Interviewer: The binder covers a patch of strands, flanked by helices and loops, on an N-acetyltransferase domain-containing protein from Bacillales. It is a nanobody, numbered sequentially along its chain.

The target sequence is: MNPILVDIPERIEGERIYLRTCKPGDGPMIYEAVMASLEELKPWMPWANMTQAEELTEANVRESFANFILRKDLRLNIMRKADDAFLGSTGLHRIDWDTRKFEIGYWVDSRYAKNGYVTEAVNLLTCFAFDELNANRIEIRVDTKNTASRRIPENNGFTLEGILRHDSYDSPGTALRSTCVYSKIR

The starting binder is: EVQLVESGGGLVQPGRSLTLSCAASGFTFSDYIMTWYRQAPGKQRELVAFISNGATAYADSVKGRFTISRDNAKNSIYLQMNSLRPEDTALYYCAAWLLTFYSINPRFEYWGQGTQVTVSS

Predicted structure:
Amino acid sequence: MNPILVDIPERIEGERIYLRTCKPGDGPMIYEAVMASLEELKPWMPWANMTQAEELTEANVRESFANFILRKDLRLNIMRKADDAFLGSTGLHRIDWDTRKFEIGYWVDSRYAKNGYVTEAVNLLTCFAFDELNANRIEIRVDTKNTASRRIPENNGFTLEGILRHDSYDSPGTALRSTCVYSKIR
Amino acid sequence: EVQLVESGGGLVQPGRSLTLSCAASGFTFSDYIMTWYRQAPGKQRELVAFISNGATAYADSVKGRFTISRDNAKNSIYLQMNSLRPEDTALYYCAAWLLTFYSINPRFEYWGQGTQVTVSS
């Protein structure tokens, strides 16, 4: 019941990947991946539409590390086992510890896209949330137009509960968008 | 009840300065990334400035002229606008979205109603 006392491992092992906590010093690695993926990220990620700097990425890493300790937001790096390459980010956010409800987010370095890494990462994180965090509900929300990201919950057996029509502005803030709501429950 | 209330807009001459404020209530302010957007008549809404707890960023059109800041004790953000130009004329909004860097569907959870800035030559 007290989230700060919940034990969460620093590393979760998969077949080709592992998930690990975001740590101070990860900024340069993540910055390089963001810069390589910038055009692919801009339609969906508000922060990708702003001026990028390695120092800013490191500051965001350190905020994420602190929020992980506080159990406010559980950001994880997706790492390749073979060579420790950074593949992208995932995590559990919008956490309600009382109802044990979690939302999964993710992005992948475009240089590693379409290799099944994010599907594996989301499967790992979903199983972890159900088995170790006693999750009741896990959500993935995706812009209806983001076809690539929609495949992730679909490939992981999430249920499409509905589409929220014109529920928010898009990432650049220029137009209204619609949102798919995917879930798994236990 | 969540509120974001902008203030400090007005009519100013080119080259002058204004400070906008946005006061927030009804949510845990430090958990949110705060932003300023603007919308000129007949144009699309555009991102102006961004502030997390650890970092700031700006649109190229305002970089070097505008400064965003936050005061978590007062649940407020500010936009210091210097060297104002007629093209800065717009309705300025503050907005909040959750502090995360991996969400694929980040939501602008809350929007203010806006404060008008008019730069008249």

How do the two meet?

Designer: The binder's long CDR3 loop lies across the strands, while CDR2 meets the target's M50, T51 and E63. All structures and changes in binding here come from computer prediction, and none is measured. Each variant is compared with the baseline, the best design so far.

Interviewer: How does S103->G affect affinity?

Designer: The binder's S103, in CDR3, only grazes the target's M45, H93 and G105. The swap has no discernible effect on predicted affinity. Glycine makes backbone hydrogen bonds to the target's H93 and Y106, but the binder's Y102 loses its own bond to Y106, so gains and losses may cancel. Serine stays.

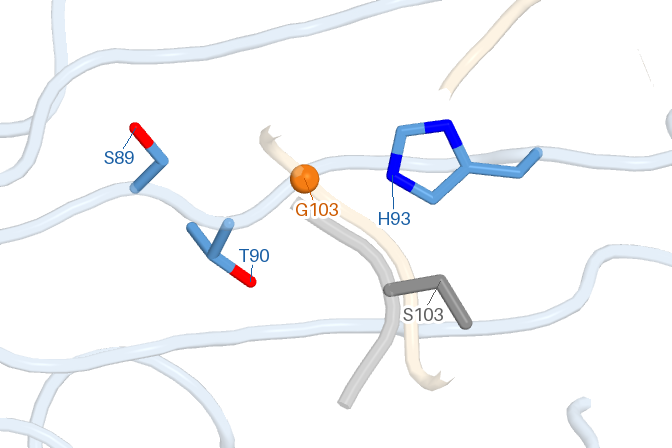
S103->G near target S89, T90 and H93, with the old binder laid onto the new pose, the old side chain gray, the new residue orange and target residues blue. These views use one predicted model apiece and draw its polar contacts as dashes; the text follows the consensus of the predictions, so the two can differ.

Interviewer: Is the binder worse than the baseline after R107->Y?

Designer: R107, in CDR3, forms a salt bridge with the target's E103 and lies against its like-charged R94 and R141. No, the variant is predicted to bind about the same. Tyrosine still rests on R94, and relief from repulsion perhaps offsets the lost bridge. The baseline stands.

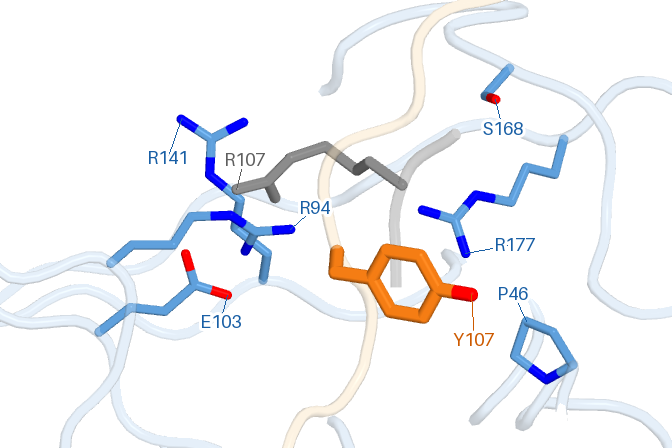
R107->Y with target residues including R94, E103 and R141.

Interviewer: Does T56->A strengthen or weaken the complex?

Designer: T56, in CDR2, has no consistent contact with the target. The swap strengthens the modelled complex and is carried forward. Alanine only brushes the target's L56, but the binder's F50 now meets target W47, and its Y58 and D60 gain hydrogen bonds to target T51. A smaller side chain may let this stretch settle closer.

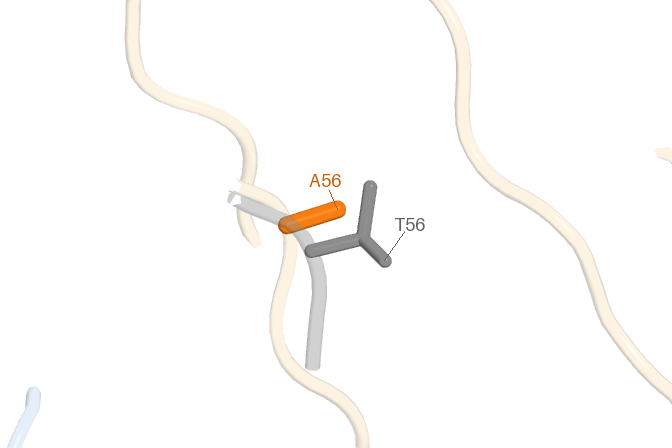
T56->A, with no target residue near enough to be drawn.

Interviewer: Suppose F108->V is introduced. What happens to binding?

Designer: F108, in CDR3, touches the target's P46 in the starting design but has no stable partner in the current baseline. Binding is predicted to improve, so valine joins A56 in the baseline. It finds no stable partner either, and the binder's I104 loses contact with target V142. The contacts don't explain this gain.

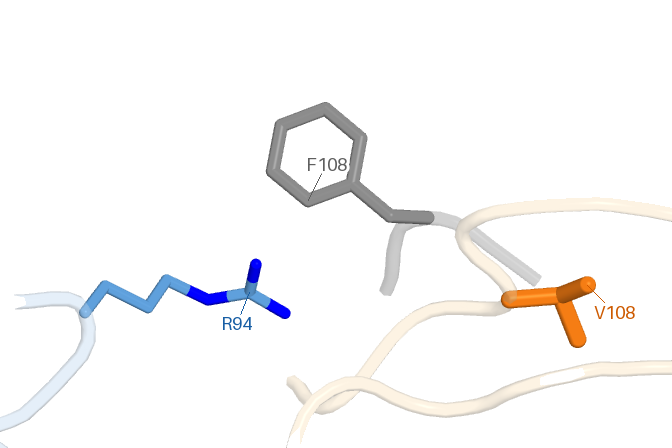
F108->V beside the target's R94.

Interviewer: Explain what E109->P does to binding.

Designer: E109, near the end of CDR3, forms a salt bridge with the target's R94. The swap severely impairs predicted binding and is dropped. Proline loses the bridge and only skims target S168. Besides removing the charge, it restricts the backbone and lacks an amide hydrogen, so it may also distort the base of the loop.

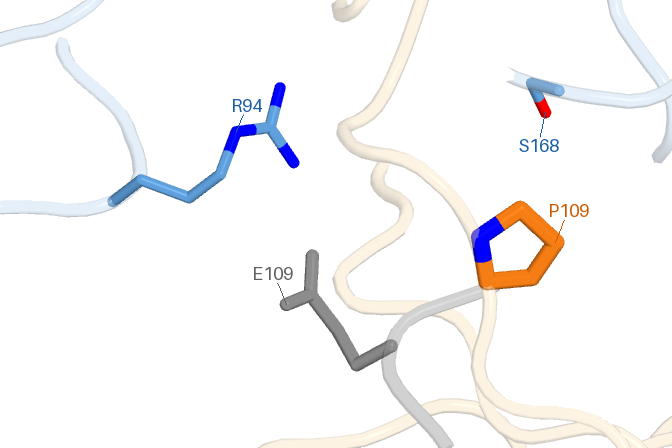
E109->P with the target's R94 and S168.

Interviewer: What's the verdict on Y102->W?

Designer: Y102, in CDR3, sits against the target's R75, S89 and H93 and shares a backbone hydrogen bond with its Y106. The verdict is neutral, with predicted binding unchanged. Tryptophan lies against target W47 and N60 instead, apparently trading one set of contacts for a comparable one. Tyrosine stays.

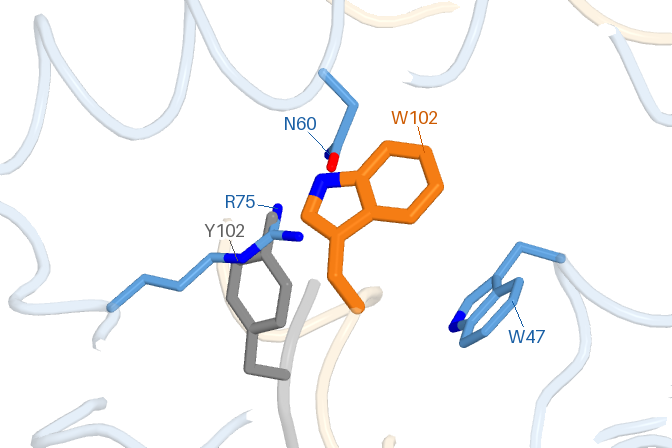
Y102->W near target W47, N60 and R75, with the old binder laid onto the new pose.

Interviewer: Evaluate the effect of L98->Y on affinity.

Designer: L98, in CDR3, leans on the target's R94. Computed affinity shows no clear change, so leucine remains. Tyrosine leans on the same arginine, and a few contacts appear elsewhere, including binder L99 with target K72. Either side chain seems able to cover R94.

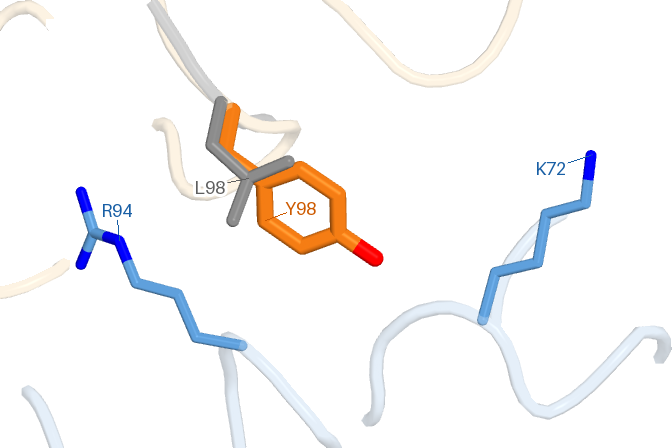
L98->Y beside the target's K72 and R94.

Interviewer: Does N105->S leave a worse binder than the baseline?

Designer: N105, in CDR3, touches the target's R141 and hydrogen-bonds to its R177. No, expected binding is about the same. Serine preserves both interactions, which suggests that a smaller polar group can do this job. The swap isn't kept.

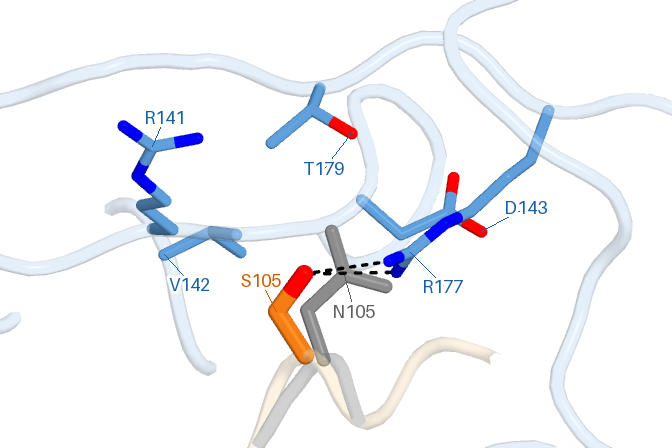
N105->S with target residues including R141, V142 and R177.

Interviewer: Is the complex stronger or weaker with L99->F?

Designer: L99, in CDR3, makes only glancing contact with the target's N67. The prediction is neither, and the baseline holds. Phenylalanine brushes target W47. The binder's L98 and N105 gain backbone hydrogen bonds to target R94, while its R107 and E109 lose their salt bridges. These changes may balance, which also hints that proline's cost at 109 goes beyond a lost bridge.

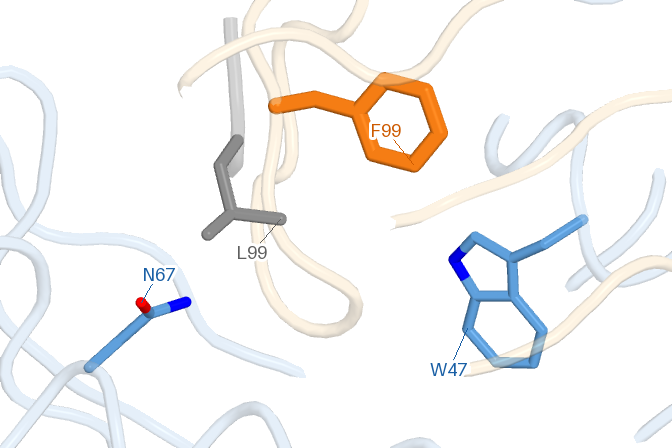
L99->F with the target's W47 and N67.

Interviewer: Suppose the binder carries T100->W. What follows?

Designer: T100, in CDR3, rests against the target's H93. The prediction is little change at all, so threonine stays. Tryptophan contacts target P46 and W47, with a backbone hydrogen bond to W47. Those rings suit an aromatic partner, but the new contacts may merely replace the old one.

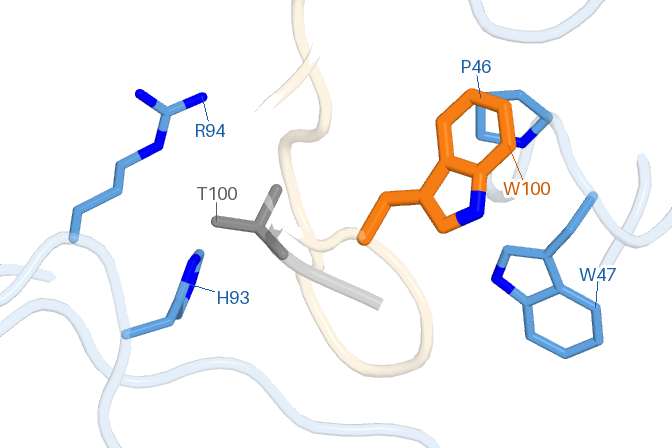
T100->W among the target's P46, W47, H93 and R94.

Interviewer: What does L99->T do to binding?

Designer: The binder's L99, again, just reaches target N67. The swap leaves modelled binding unchanged and isn't adopted. Threonine has no lasting target contact, though the binder's L98 gains a backbone hydrogen bond to target R94. With leucine, phenylalanine and threonine faring alike, this side chain probably contributes little.

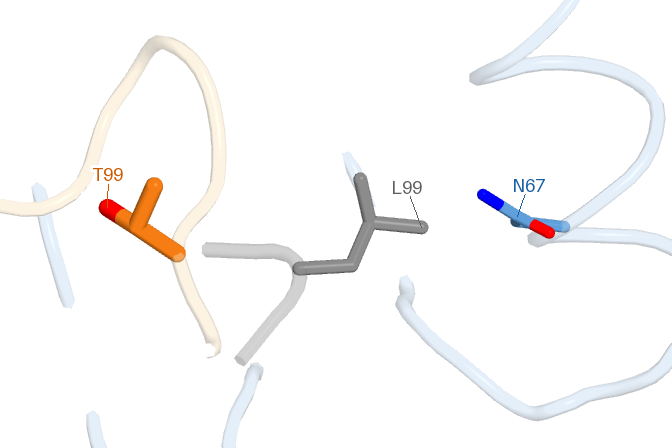
L99->T near the target's N67.

Interviewer: And the verdict on Y102->T?

Designer: The binder's Y102 has its contacts with target R75, S89 and H93, plus the backbone bond to Y106. The predicted effect is neutral, so tyrosine remains. Threonine keeps that bond, still touches R75 and S89, and hydrogen-bonds to H93. The binder's T100 also gains a hydrogen bond to target D73. An aromatic ring appears dispensable here.

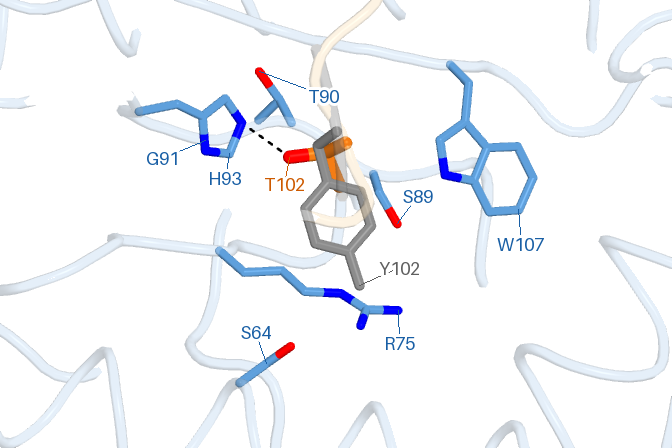
Y102->T with target residues including R75, S89 and H93.

Interviewer: How does affinity respond to R107->D?

Designer: The binder's R107 pairs with target E103 while close to the positive R94 and R141. Reversing the charge has no discernible effect on computed affinity. Aspartate forms a salt bridge with target R177 and a hydrogen bond to S168, but sits near the negative D167. Each charge meets both attraction and repulsion, which may explain the tie. Arginine stays.

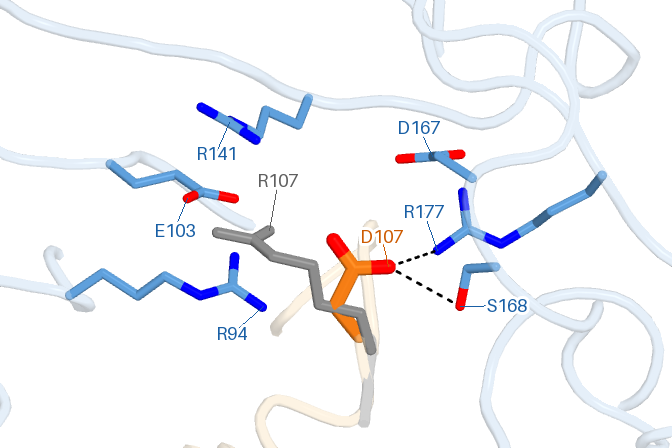
R107->D among the target's R94, E103, R141, D167, S168 and R177.

Interviewer: Is the binder worse than the baseline after E109->D?

Designer: The binder's E109 holds the salt bridge to target R94. No, the variant is predicted to bind better and becomes the baseline. Aspartate keeps the bridge, and the binder's I104 regains contact with target V142. The same charge on a shorter side chain may seat the loop more snugly.

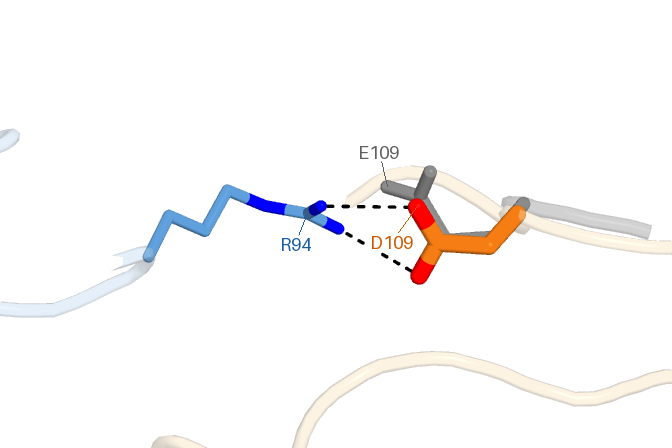
E109->D beside the target's R94.

Interviewer: Does A57->D strengthen or weaken the complex?

Designer: A57, in CDR2, nestles against the target's M50. The swap weakens the modelled complex, so alanine stays. Aspartate contacts target T51 and L56 instead. In CDR3, R107 gains contact with target R141, but F101 loses its backbone bond to target W107 and Y102 loses its hold on target D73. A charge probably suits the nonpolar methionine poorly, and the disturbance may spread across the interface.

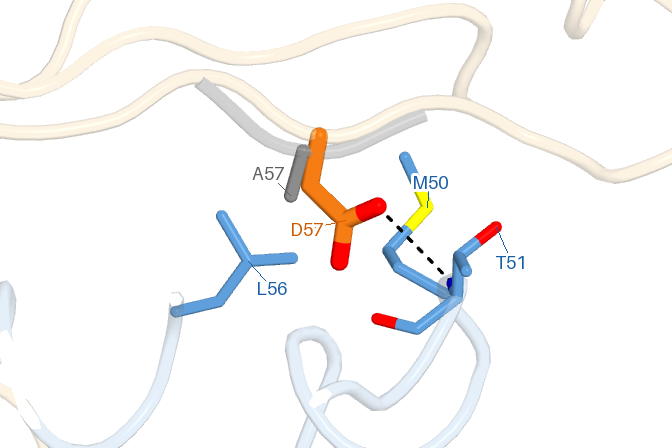
A57->D with the target's M50, T51 and L56.

Interviewer: Which design is best overall?

Designer: The one combining T56->A, F108->V and E109->D, which is predicted to bind far better than the start and has a confidently modelled interface.

Its sequence is: EVQLVESGGGLVQPGRSLTLSCAASGFTFSDYIMTWYRQAPGKQRELVAFISNGAAAYADSVKGRFTISRDNAKNSIYLQMNSLRPEDTALYYCAAWLLTFYSINPRVDYWGQGTQVTVSS

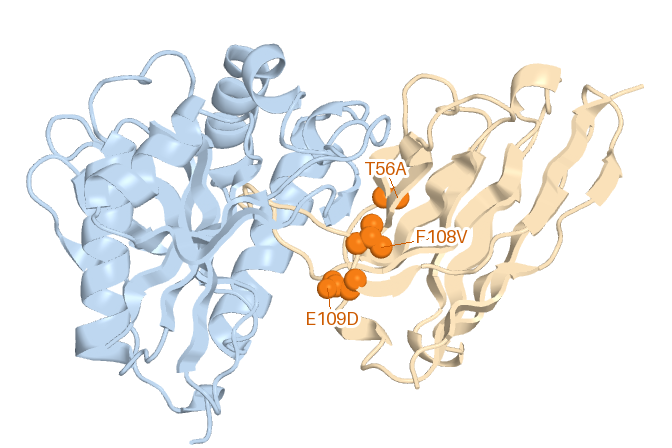
The whole final complex, with the target pale blue, the binder pale orange and side chains that differ from the start as orange spheres.

Interviewer: What does this target want from a binder?

Designer: The predictions favor CDR3 spread over the strands, with an acid at binder position 109 facing target R94, aspartate ahead of glutamate. They also prefer valine to phenylalanine at 108, for reasons the contacts don't reveal. In CDR2 they favor small, uncharged side chains, with alanine at 56 and at 57, which lies against target M50.

Other binder positions carry the modelled interface, though no variant tests them. The nonpolar F50 and F101 cover target W47, W97 and P106 cover target P46, and I104 meets target M45, Y106 and V142. The binder's S52 to G54 hydrogen-bond to target E63, and its D31 pairs with target K72.

Binder positions 98, 99, 100, 102, 103, 105 and 107 tolerate the swaps tried, with no predicted reward for extra bulk. What the predictions argue against is aspartate at 57 and, most strongly, proline in place of the acid at 109.